The target is a helix-turn-helix domain-containing protein from Enterobacterales.

Target sequence: MTIATKKKKEYQDDDLLTIDDVCEIIGGISPKTLADWNNNHRHKATLAPIRFTSKMVRYEYKNVKAFIEKCRSSY

Starting antibody Fv, numbered sequentially along each of its heavy and light chains: VH: QVQLVQSGAEVKKPGASVKVSCKAFGYTSTSYTIHWVRQAPGQGLEWVGWITFTVGETNYAQKFQGRVTMTRDTSISTAYMELSRLRSDDTAVYYCARINKDIGAFDIWGQGTMVTVSS VL: DIQMTQSPSSVSASVGDRVTIACRASESVSDALNWYQQRPGKAPQLLIYAASNLQSGVPSRFSGSGSGTDFTLTINSLQPEDFATYYCQQLWQPLFTFGGGTKLEIK

Computed backbone of the complex, before any changes:
């Protein structure tokens, strides 16, 4: 670890992701969009955010993958 | 200062593959996502897919699933899109674009790469 | 997929006119909607993000409005350089789909 915090090159299913991690792996959406999803997206139950505090939210990688697949197969 | 520079035009025969590159200049971080968008002559914009630069996660439009592969080489700040089993209706300009996650939009676009598929 | 429908597909207008272009989503995209301008032979350029926010460097004669499913791009006092095709795009969910485009022709 010399210059910057390294991100994992591969996520495991039970890895806990930050808001920024999720935004990146879902195509670079904004944190505002992700916040709106937690409240308003029809697949929000699949995302299943884990709230430790109002400012600390985490997501399991498997749930993020499942969310993307739900969006892809809608309709 | 930030730019995306794409590889040059390609002419291919049906059944071949093409690999387009998109090199990023002026970035201070590898924490971004590159999107690929194509435009057939006289037609609109069509989203192809994305690759995250940091971890290499991909998502492809269903239409391209099984024919497109997106990769990146972080050491040279370059993303790639490879499209296989080319058909004449794959003739298009292929753009790469950076999404700015702070605003949720494609704020920087490559210049485009013309790929022509003809007998 | 969320379908994005633009209207009209083309419009002719004169310099100084006010032009309004519509974009409708097949389901709510909240305010996650962007507008791009593409001049002939050029890559698209961002105009409006998150429905109503003007990108840096874009003239104030451009504005965006709407949320949910119905959105508009307005150009006040049309200029010759505004001859272009305009695209909306949703970034609410994958797939990040574009509208079909509206070609603006200046008389």
């Amino acid at each position: 670890m010399t210059i910057a915090t390294k991100k994992k090159k591969e996520y495991q299913d039970d890895d806990l992701l930050t808001i920024d991690d999720v935004c990146e792996i879902i195509g670079g959406i904004s944190p505002k969009t992700l916040a709106d999803w937690n409240n308003n997206h029809r697949h929000k139950a699949t995302l299943a955010p884990i709230r430790f505090t109002s400012k600390m939210v985490r997501y399991e990688y498997k749930n993020v993958k499942a969310f993307i697949e739900k969006c892809r197969s809608s309709y | 200062q930030v730019q995306l520079v794409q590889s040059g035009a390609e002419v291919k025969k049906p059944g071949a593959s093409v690999k387009v590159s998109c090199k990023a200049f002026g970035y201070t971080s590898t924490s971004y996502t590159i999107h690929w968008v194509r435009q057939a002559p006289g037609q609109g914009l069509e989203w192809v897919g994305w690759i995250t630069f940091t971890v290499g996660e991909t998502n492809y439009a269903q239409k391209f699933q099984g024919r497109v592969t997106m990769t990146r080489d972080t050491s040279i700040s370059t993303a790639y899109m490879e499209l296989s089993r080319l058909r004449s209706d794959d003739t298009a300009v292929y753009y790469c674009a950076r999404i700015n996650k702070d605003i949720g939009a494609f704020d920087i676009w490559g210049q485009g790469t013309m790929v022509t598929v003809s007998s | 997929d969320i379908q994005m429908t633009q209207s009209p597909s083309s419009v002719s207008a004169s310099v100084g006119d006010r032009v309004t272009i519509a974009c409708r989503a097949s389901e709510s995209v909240s305010d996650a909607l962007n507008w791009y301008q593409q001049r002939p032979g050029k890559a698209p350029q961002l105009l409006i993000y998150a429905a109503s926010n003007l990108q840096s460097g874009v003239p104030s004669r451009f504005s965006g409005s709407g949320s949910g499913t119905d959105f508009t791009l307005t150009i006040n006092s049309l200029q010759p350089e505004d001859f272009a095709t305009y695209y909306c795009q949703q970034l609410w969910q994958p797939l990040f789909t574009f509208g079909g485009g509206t070609k603006l022709e200046i008389k």

All structures and binding effects here are computed predictions, not experimental measurements.

## Trial 1: heavy 53, light 91

The first substitutions are heavy p.Phe53His and light p.Leu91His: predicted binding holds. Light Leu91 only grazes the target, whereas histidine hydrogen-bonds to the backbone of target Gly28 and rests against Ile29. Heavy residue 53 remains marginal. The added bond brings no evident advantage, and the starting design remains the template, the best design so far.

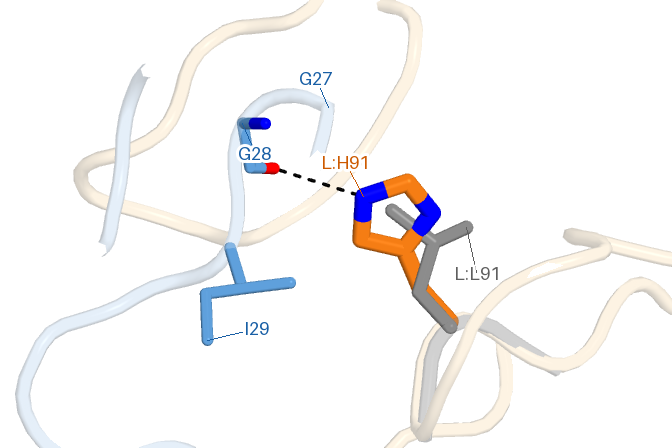
Light p.Leu91His, with the old side chain gray, the new one orange and target Gly27, Gly28 and Ile29 blue. These views use one predicted model apiece and draw its polar contacts as dashes; a bond that most other predictions lack is treated as absent in the text.

## Trial 2: heavy 54, light 93

The complex bearing heavy p.Thr54Ser and light p.Gln93Glu is predicted to be about as tight as the template's. Light Glu93 adds a salt bridge to target Arg42. Heavy Ser54 keeps the hydrogen bond to target Glu24 but, lacking threonine's methyl group, loses contact with target Lys7. These effects may cancel, and neither substitution is kept.

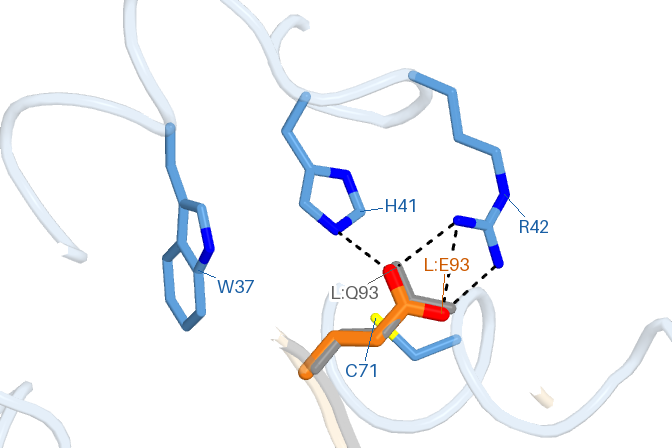
Light p.Gln93Glu beside target His41, Arg42 and Cys71.

## Trial 3: heavy 33, light 27

Heavy p.Thr33Asn with light p.Glu27Leu is expected to leave binding as is. Asparagine reproduces threonine's hydrogen bond to the backbone of target Glu24. Leucine gives up the salt bridge to target Arg42, suggesting that this ion pair is dispensable. The template stands.

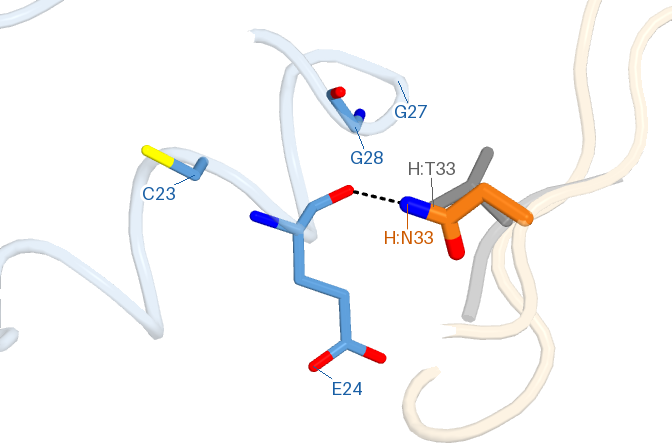
Heavy p.Thr33Asn near target Glu24 and Gly27.

## Trial 4: heavy 32 and 59

Introducing heavy p.Tyr32Asp and p.Asn59Phe maintains predicted affinity. Heavy residue 32 loses a faint contact with target Glu24. Heavy Phe59 exchanges a hydrogen bond to target Arg72 for packing against that arginine and Ile68, apparently an even trade. Neither is retained.

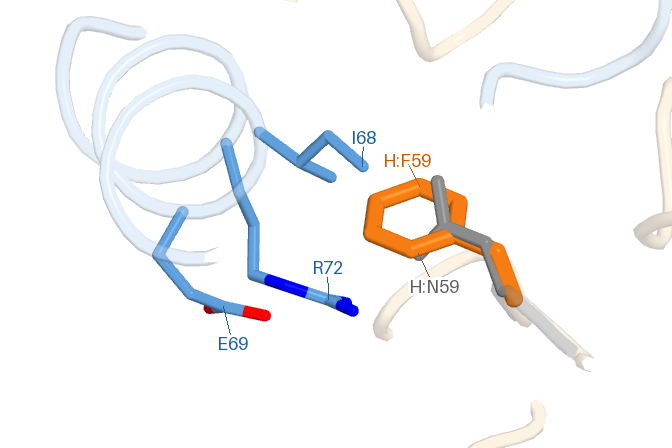
Heavy p.Asn59Phe with target Ile68, Glu69 and Arg72.

## Trial 5: heavy 32 and 57

Following heavy p.Tyr32His and p.Glu57Ala, the modelled complex shows essentially unchanged binding. Heavy residue 32 stays peripheral, while alanine forfeits glutamate's packing against target Ile25 and Tyr61 and its hydrogen bond to the latter. These contacts seem to contribute little, although heavy Thr54 may compensate by settling against target Glu24. The template is unchanged.

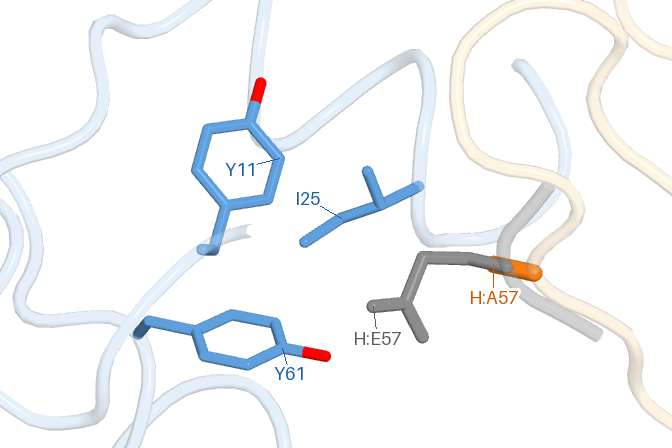
Heavy p.Glu57Ala beside target Tyr11, Ile25 and Tyr61.

## Trial 6: heavy 52, light 93

Next come heavy p.Thr52Ser and light p.Gln93Met: predicted binding improves. Heavy Ser52 hydrogen-bonds to target Glu24, which threonine merely lies against. Light Met93 replaces a hydrogen bond to target His41 with packing and still meets target Cys71. A flexible, nonpolar thioether plausibly suits these neighbors, but either substitution could supply the gain. Both enter the template.

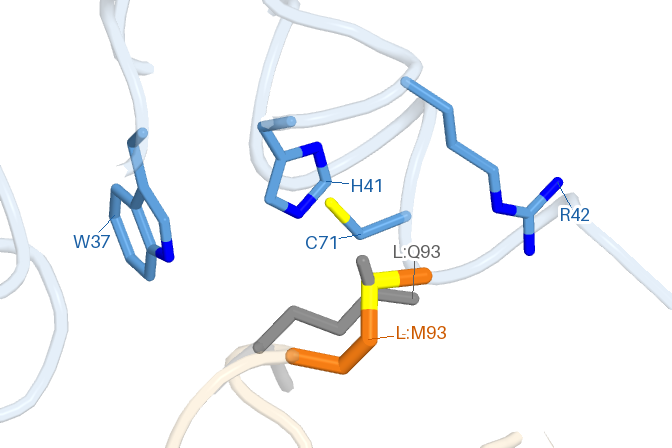
Light p.Gln93Met among target Trp37, His41 and Cys71.

## Trial 7: heavy 33, light 94

With heavy p.Thr33Gln and light p.Pro94Leu, the complex is predicted to be far looser. Heavy Gln33 keeps the bond to the target Glu24 backbone and adds packing. Light Leu94 extends beyond proline's partners, target Ile26 and Cys71, to Trp37, Phe67 and Ile68. Meanwhile, the backbones of heavy Thr54 and Tyr60 lose hydrogen bonds to the target. Added bulk or lost proline rigidity may unseat the binder, and the pair is rejected.

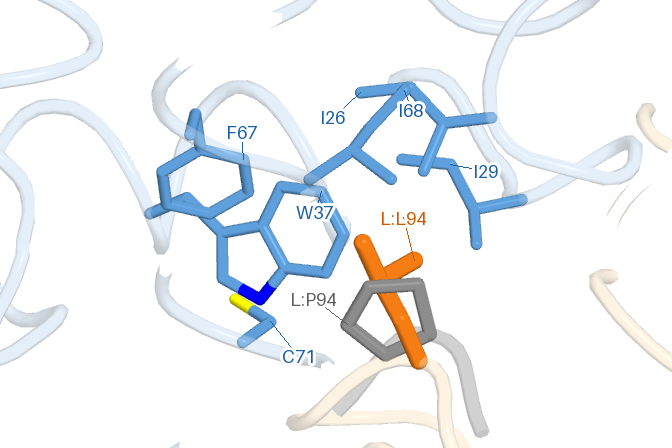
Light p.Pro94Leu among target Ile26, Trp37, Phe67, Ile68 and Cys71.

## Trial 8: heavy 33 and 101

Heavy p.Thr33Ala and p.Lys101Ser are expected to have little effect on binding. Alanine still touches target Gly27 but loses the bond to the Glu24 backbone. Serine trades lysine's salt bridge with target Asp20 for contact with Gly28. Neither polar interaction appears essential, though opposing effects are possible. The template stays.

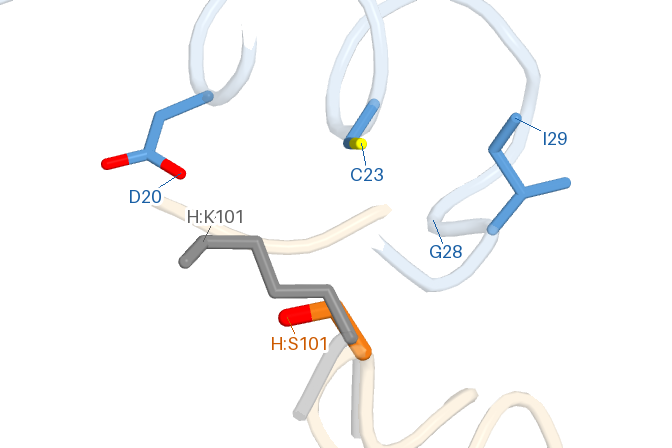
Heavy p.Lys101Ser with target Asp20 and Gly28.

## Trial 9: heavy 26 and 99

Introducing heavy p.Gly26Ile and p.Ile99Gln keeps computed affinity level. Heavy residue 26 loses faint contacts with the target's amino terminus. Heavy Gln99 preserves packing against target Gly27 and Gly28 and adds a bond to the Gly28 backbone, perhaps only repaying the cost of desolvating its amide. Neither is adopted.

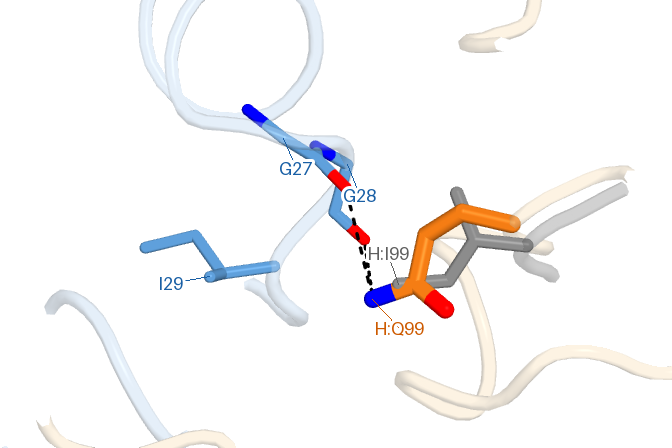
Heavy p.Ile99Gln beside target Gly27, Gly28 and Ile29.

## Trial 10: heavy 57 and 101

After heavy p.Glu57Leu and p.Lys101Ser, modelled binding is much the same. Leucine leaves target Ile25 and Tyr61 for Ile68, a reasonable hydrophobic partner, and serine again exchanges target Asp20 for Gly28. New packing by heavy Trp50 may offset backbone hydrogen bonds lost at heavy Thr54 and Tyr60. The template is retained.

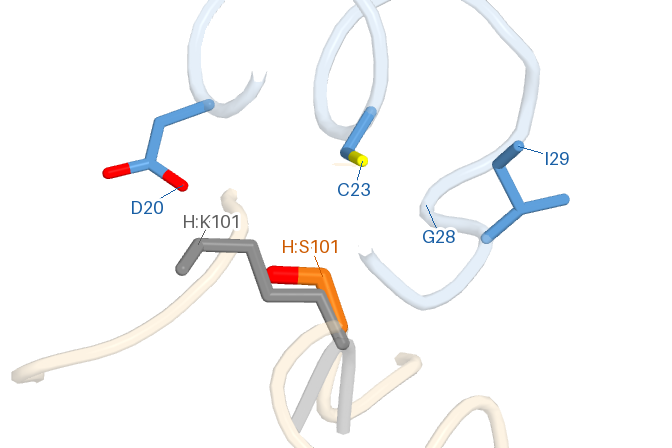
Heavy p.Lys101Ser near target Asp20, Cys23 and Gly28.

## Trial 11: heavy 101, light 96

Here the substitutions are heavy p.Lys101His and light p.Phe96Leu: predicted binding worsens. Histidine replaces the bridge to target Asp20 with packing against Cys23 and Gly28. Leucine fails to maintain phenylalanine's contacts with target Gly27 and Ile29. Since trials 8 and 10 tolerate losing the bridge, the missing phenyl ring is the likelier cause. Both are discarded.

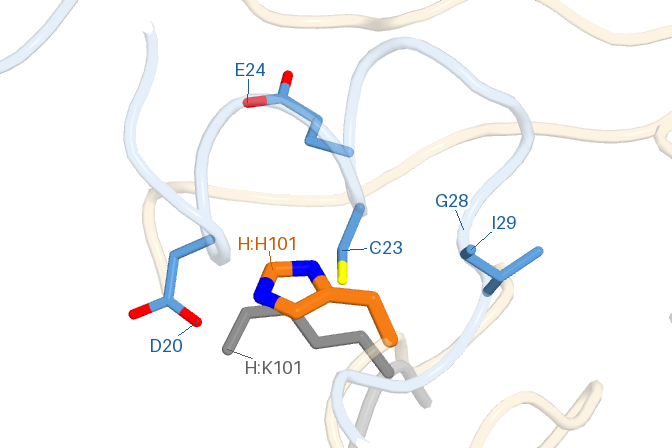
Heavy p.Lys101His with target Asp20, Cys23 and Gly28.

## Trial 12: heavy 32, light 32

The complex bearing heavy p.Tyr32Trp and light p.Ala32Glu is predicted to be no tighter or looser. Unlike alanine, glutamate forms a salt bridge with target Lys32 and a hydrogen bond with target Thr33, but it approaches the like charge of target Asp36. Tryptophan loses tyrosine's packing against target Lys6 and Glu24. Gains and costs seem balanced, so the template stands.

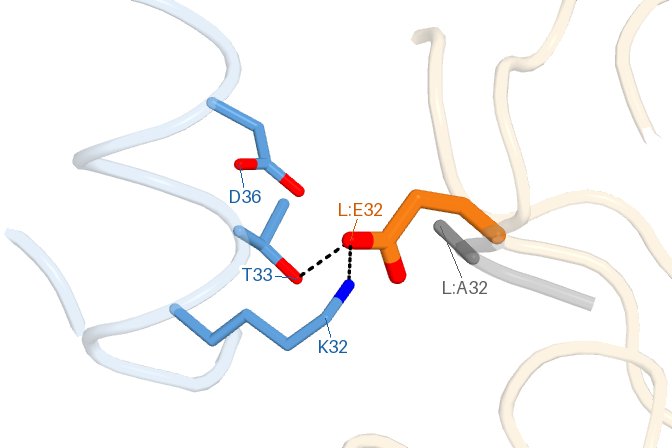
Light p.Ala32Glu beside target Lys32, Thr33 and Asp36.

## Trial 13: light 91 and 94

Light p.Leu91Thr with p.Pro94Met is expected to weaken binding. Light residue 91 remains marginal. Methionine, like leucine in trial 7, reaches target Trp37, Phe67 and Ile68 as the heavy chain's contacts shift: heavy Glu57 leaves target Tyr61 for Arg72. The recurrence suggests that compact proline fits better than a larger hydrophobe. Neither substitution is kept.

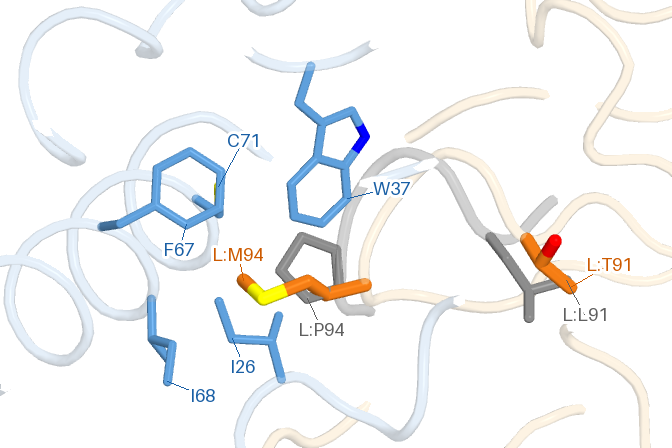
Light p.Pro94Met and p.Leu91Thr with target Trp37, Phe67 and Ile68.

## Trial 14: light 27 and 30

Introducing light p.Glu27Ser and p.Ser30Arg lowers predicted affinity. Light Ser27 loses the salt bridge to target Arg42, while light residue 30 goes from brushing target Asp36 to lying against Asn40. Trial 3 tolerates losing that bridge, so suspicion falls on the new arginine, although its contacts do not explain the decline. The pair is dropped.

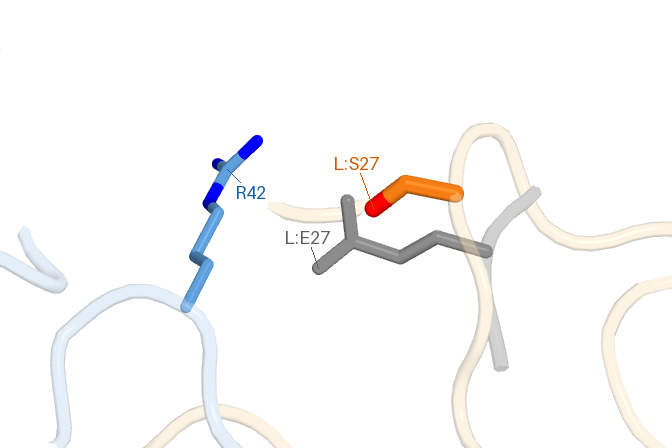
Light p.Glu27Ser with target Arg42.

## Trial 15: heavy 32, light 96

Following heavy p.Tyr32His and light p.Phe96Thr, the modelled complex shows impaired binding. Histidine loses tyrosine's contacts with target Lys6 and Glu24, and threonine loses phenylalanine's with target Gly27 and Ile29. Earlier trials tolerate changes at heavy 32, including histidine, which again implicates the loss of light Phe96. The template is unchanged.

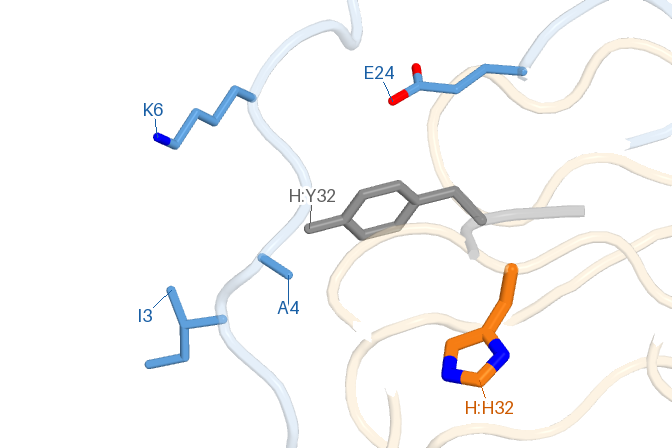
Heavy p.Tyr32His near target Lys6 and Glu24.

## Trial 16: heavy 55, light 32

This trial pairs heavy p.Val55Asp with light p.Ala32Leu: predicted binding worsens sharply. Aspartate gains a hydrogen bond to target Tyr61 but puts a charge against Tyr11 and Ile25, where valine offers a nonpolar surface. Leucine firms up a faint contact with target Thr33. Desolvating the carboxylate is a plausible penalty, though leucine may contribute. Both are rejected.

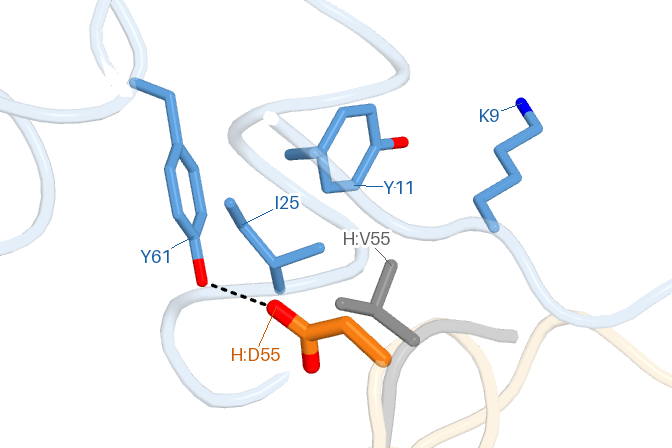
Heavy p.Val55Asp among target Tyr11, Ile25 and Tyr61.

## Trial 17: heavy 33, light 30

With heavy p.Thr33Ile and light p.Ser30Pro, the complex is predicted to be looser. Isoleucine presses against target Glu24 instead of bonding to its backbone, and proline loses a glancing contact with target Asp36. Alanine sheds the same bond without evident harm in trial 8, so isoleucine's bulk or proline's backbone constraint seems a better explanation. Neither is retained.

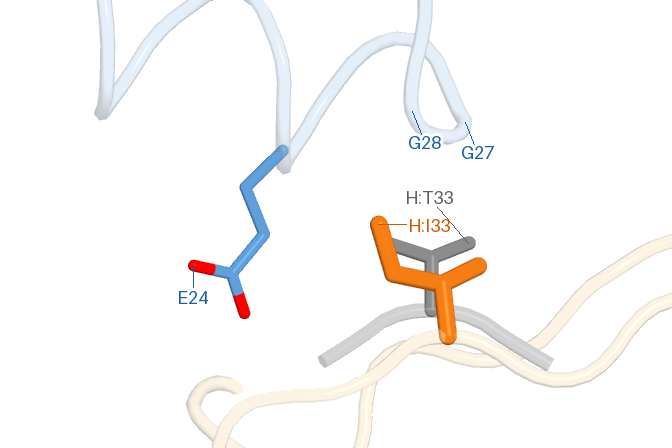
Heavy p.Thr33Ile beside target Glu24, Gly27 and Gly28.

## Trial 18: heavy 31 and 101

Heavy p.Ser31Gly with p.Lys101Ser is expected to improve binding. Heavy Ser101 again trades the bridge to target Asp20 for packing against Gly28, and light Pro94 gains contact with target Trp37. Heavy residue 31 has no lasting contact before or after. Because Ser101 brings no net gain with other partners, glycine may help through loop conformation, but the contacts leave this unsettled. Both enter the template.

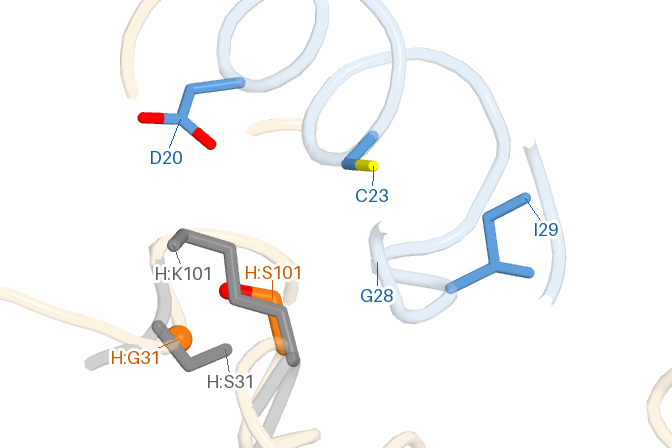
Heavy p.Lys101Ser and p.Ser31Gly with target Asp20 and Gly28.

## The resulting design

The best design carries heavy p.Ser31Gly, p.Thr52Ser and p.Lys101Ser with light p.Gln93Met. It is predicted to bind far better than the starting antibody, with moderate confidence in the modelled interface.

Final sequence: VH: QVQLVQSGAEVKKPGASVKVSCKAFGYTSTGYTIHWVRQAPGQGLEWVGWISFTVGETNYAQKFQGRVTMTRDTSISTAYMELSRLRSDDTAVYYCARINSDIGAFDIWGQGTMVTVSS VL: DIQMTQSPSSVSASVGDRVTIACRASESVSDALNWYQQRPGKAPQLLIYAASNLQSGVPSRFSGSGSGTDFTLTINSLQPEDFATYYCQQLWMPLFTFGGGTKLEIK

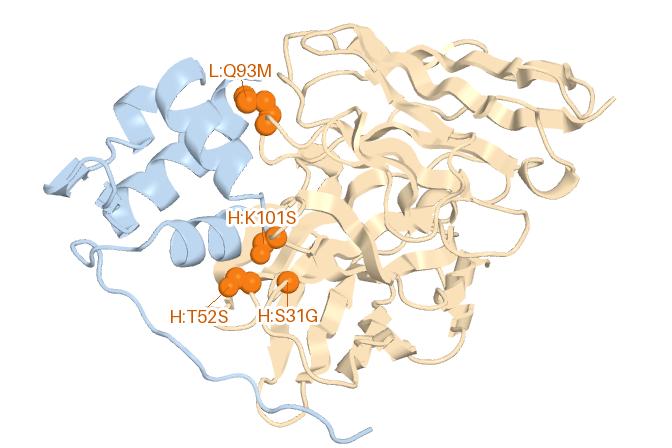
The final complex, with the target pale blue, the binder pale orange and side chains that differ from the start as orange spheres.

## What the target favors

The predictions favor a close fit around the target's Gly27–Gly28–Ile29 loop, supplied by heavy Thr33, His35, Trp50 and Ile99 and the aromatic ring of light Phe96. On one side, hydroxyl-bearing heavy residues 52 and 54 meet target Glu24, and nonpolar heavy Val55 covers target Tyr11 and Ile25. On the other, light Trp92, Met93 and compact Pro94 cover target Trp37, His41 and Cys71. Small residues at heavy 31, 52 and 101 and methionine at light 93 are favored, on evidence from paired substitutions only.

With the same caveat, the predictions argue against enlarging light 94, removing the ring at light 96, placing a carboxylate at heavy 55, putting glutamine or isoleucine at heavy 33, or putting arginine or proline at light 30. Extra hydrogen bonds and salt bridges often leave predicted affinity unchanged, so fit appears to matter more here than added polar contacts.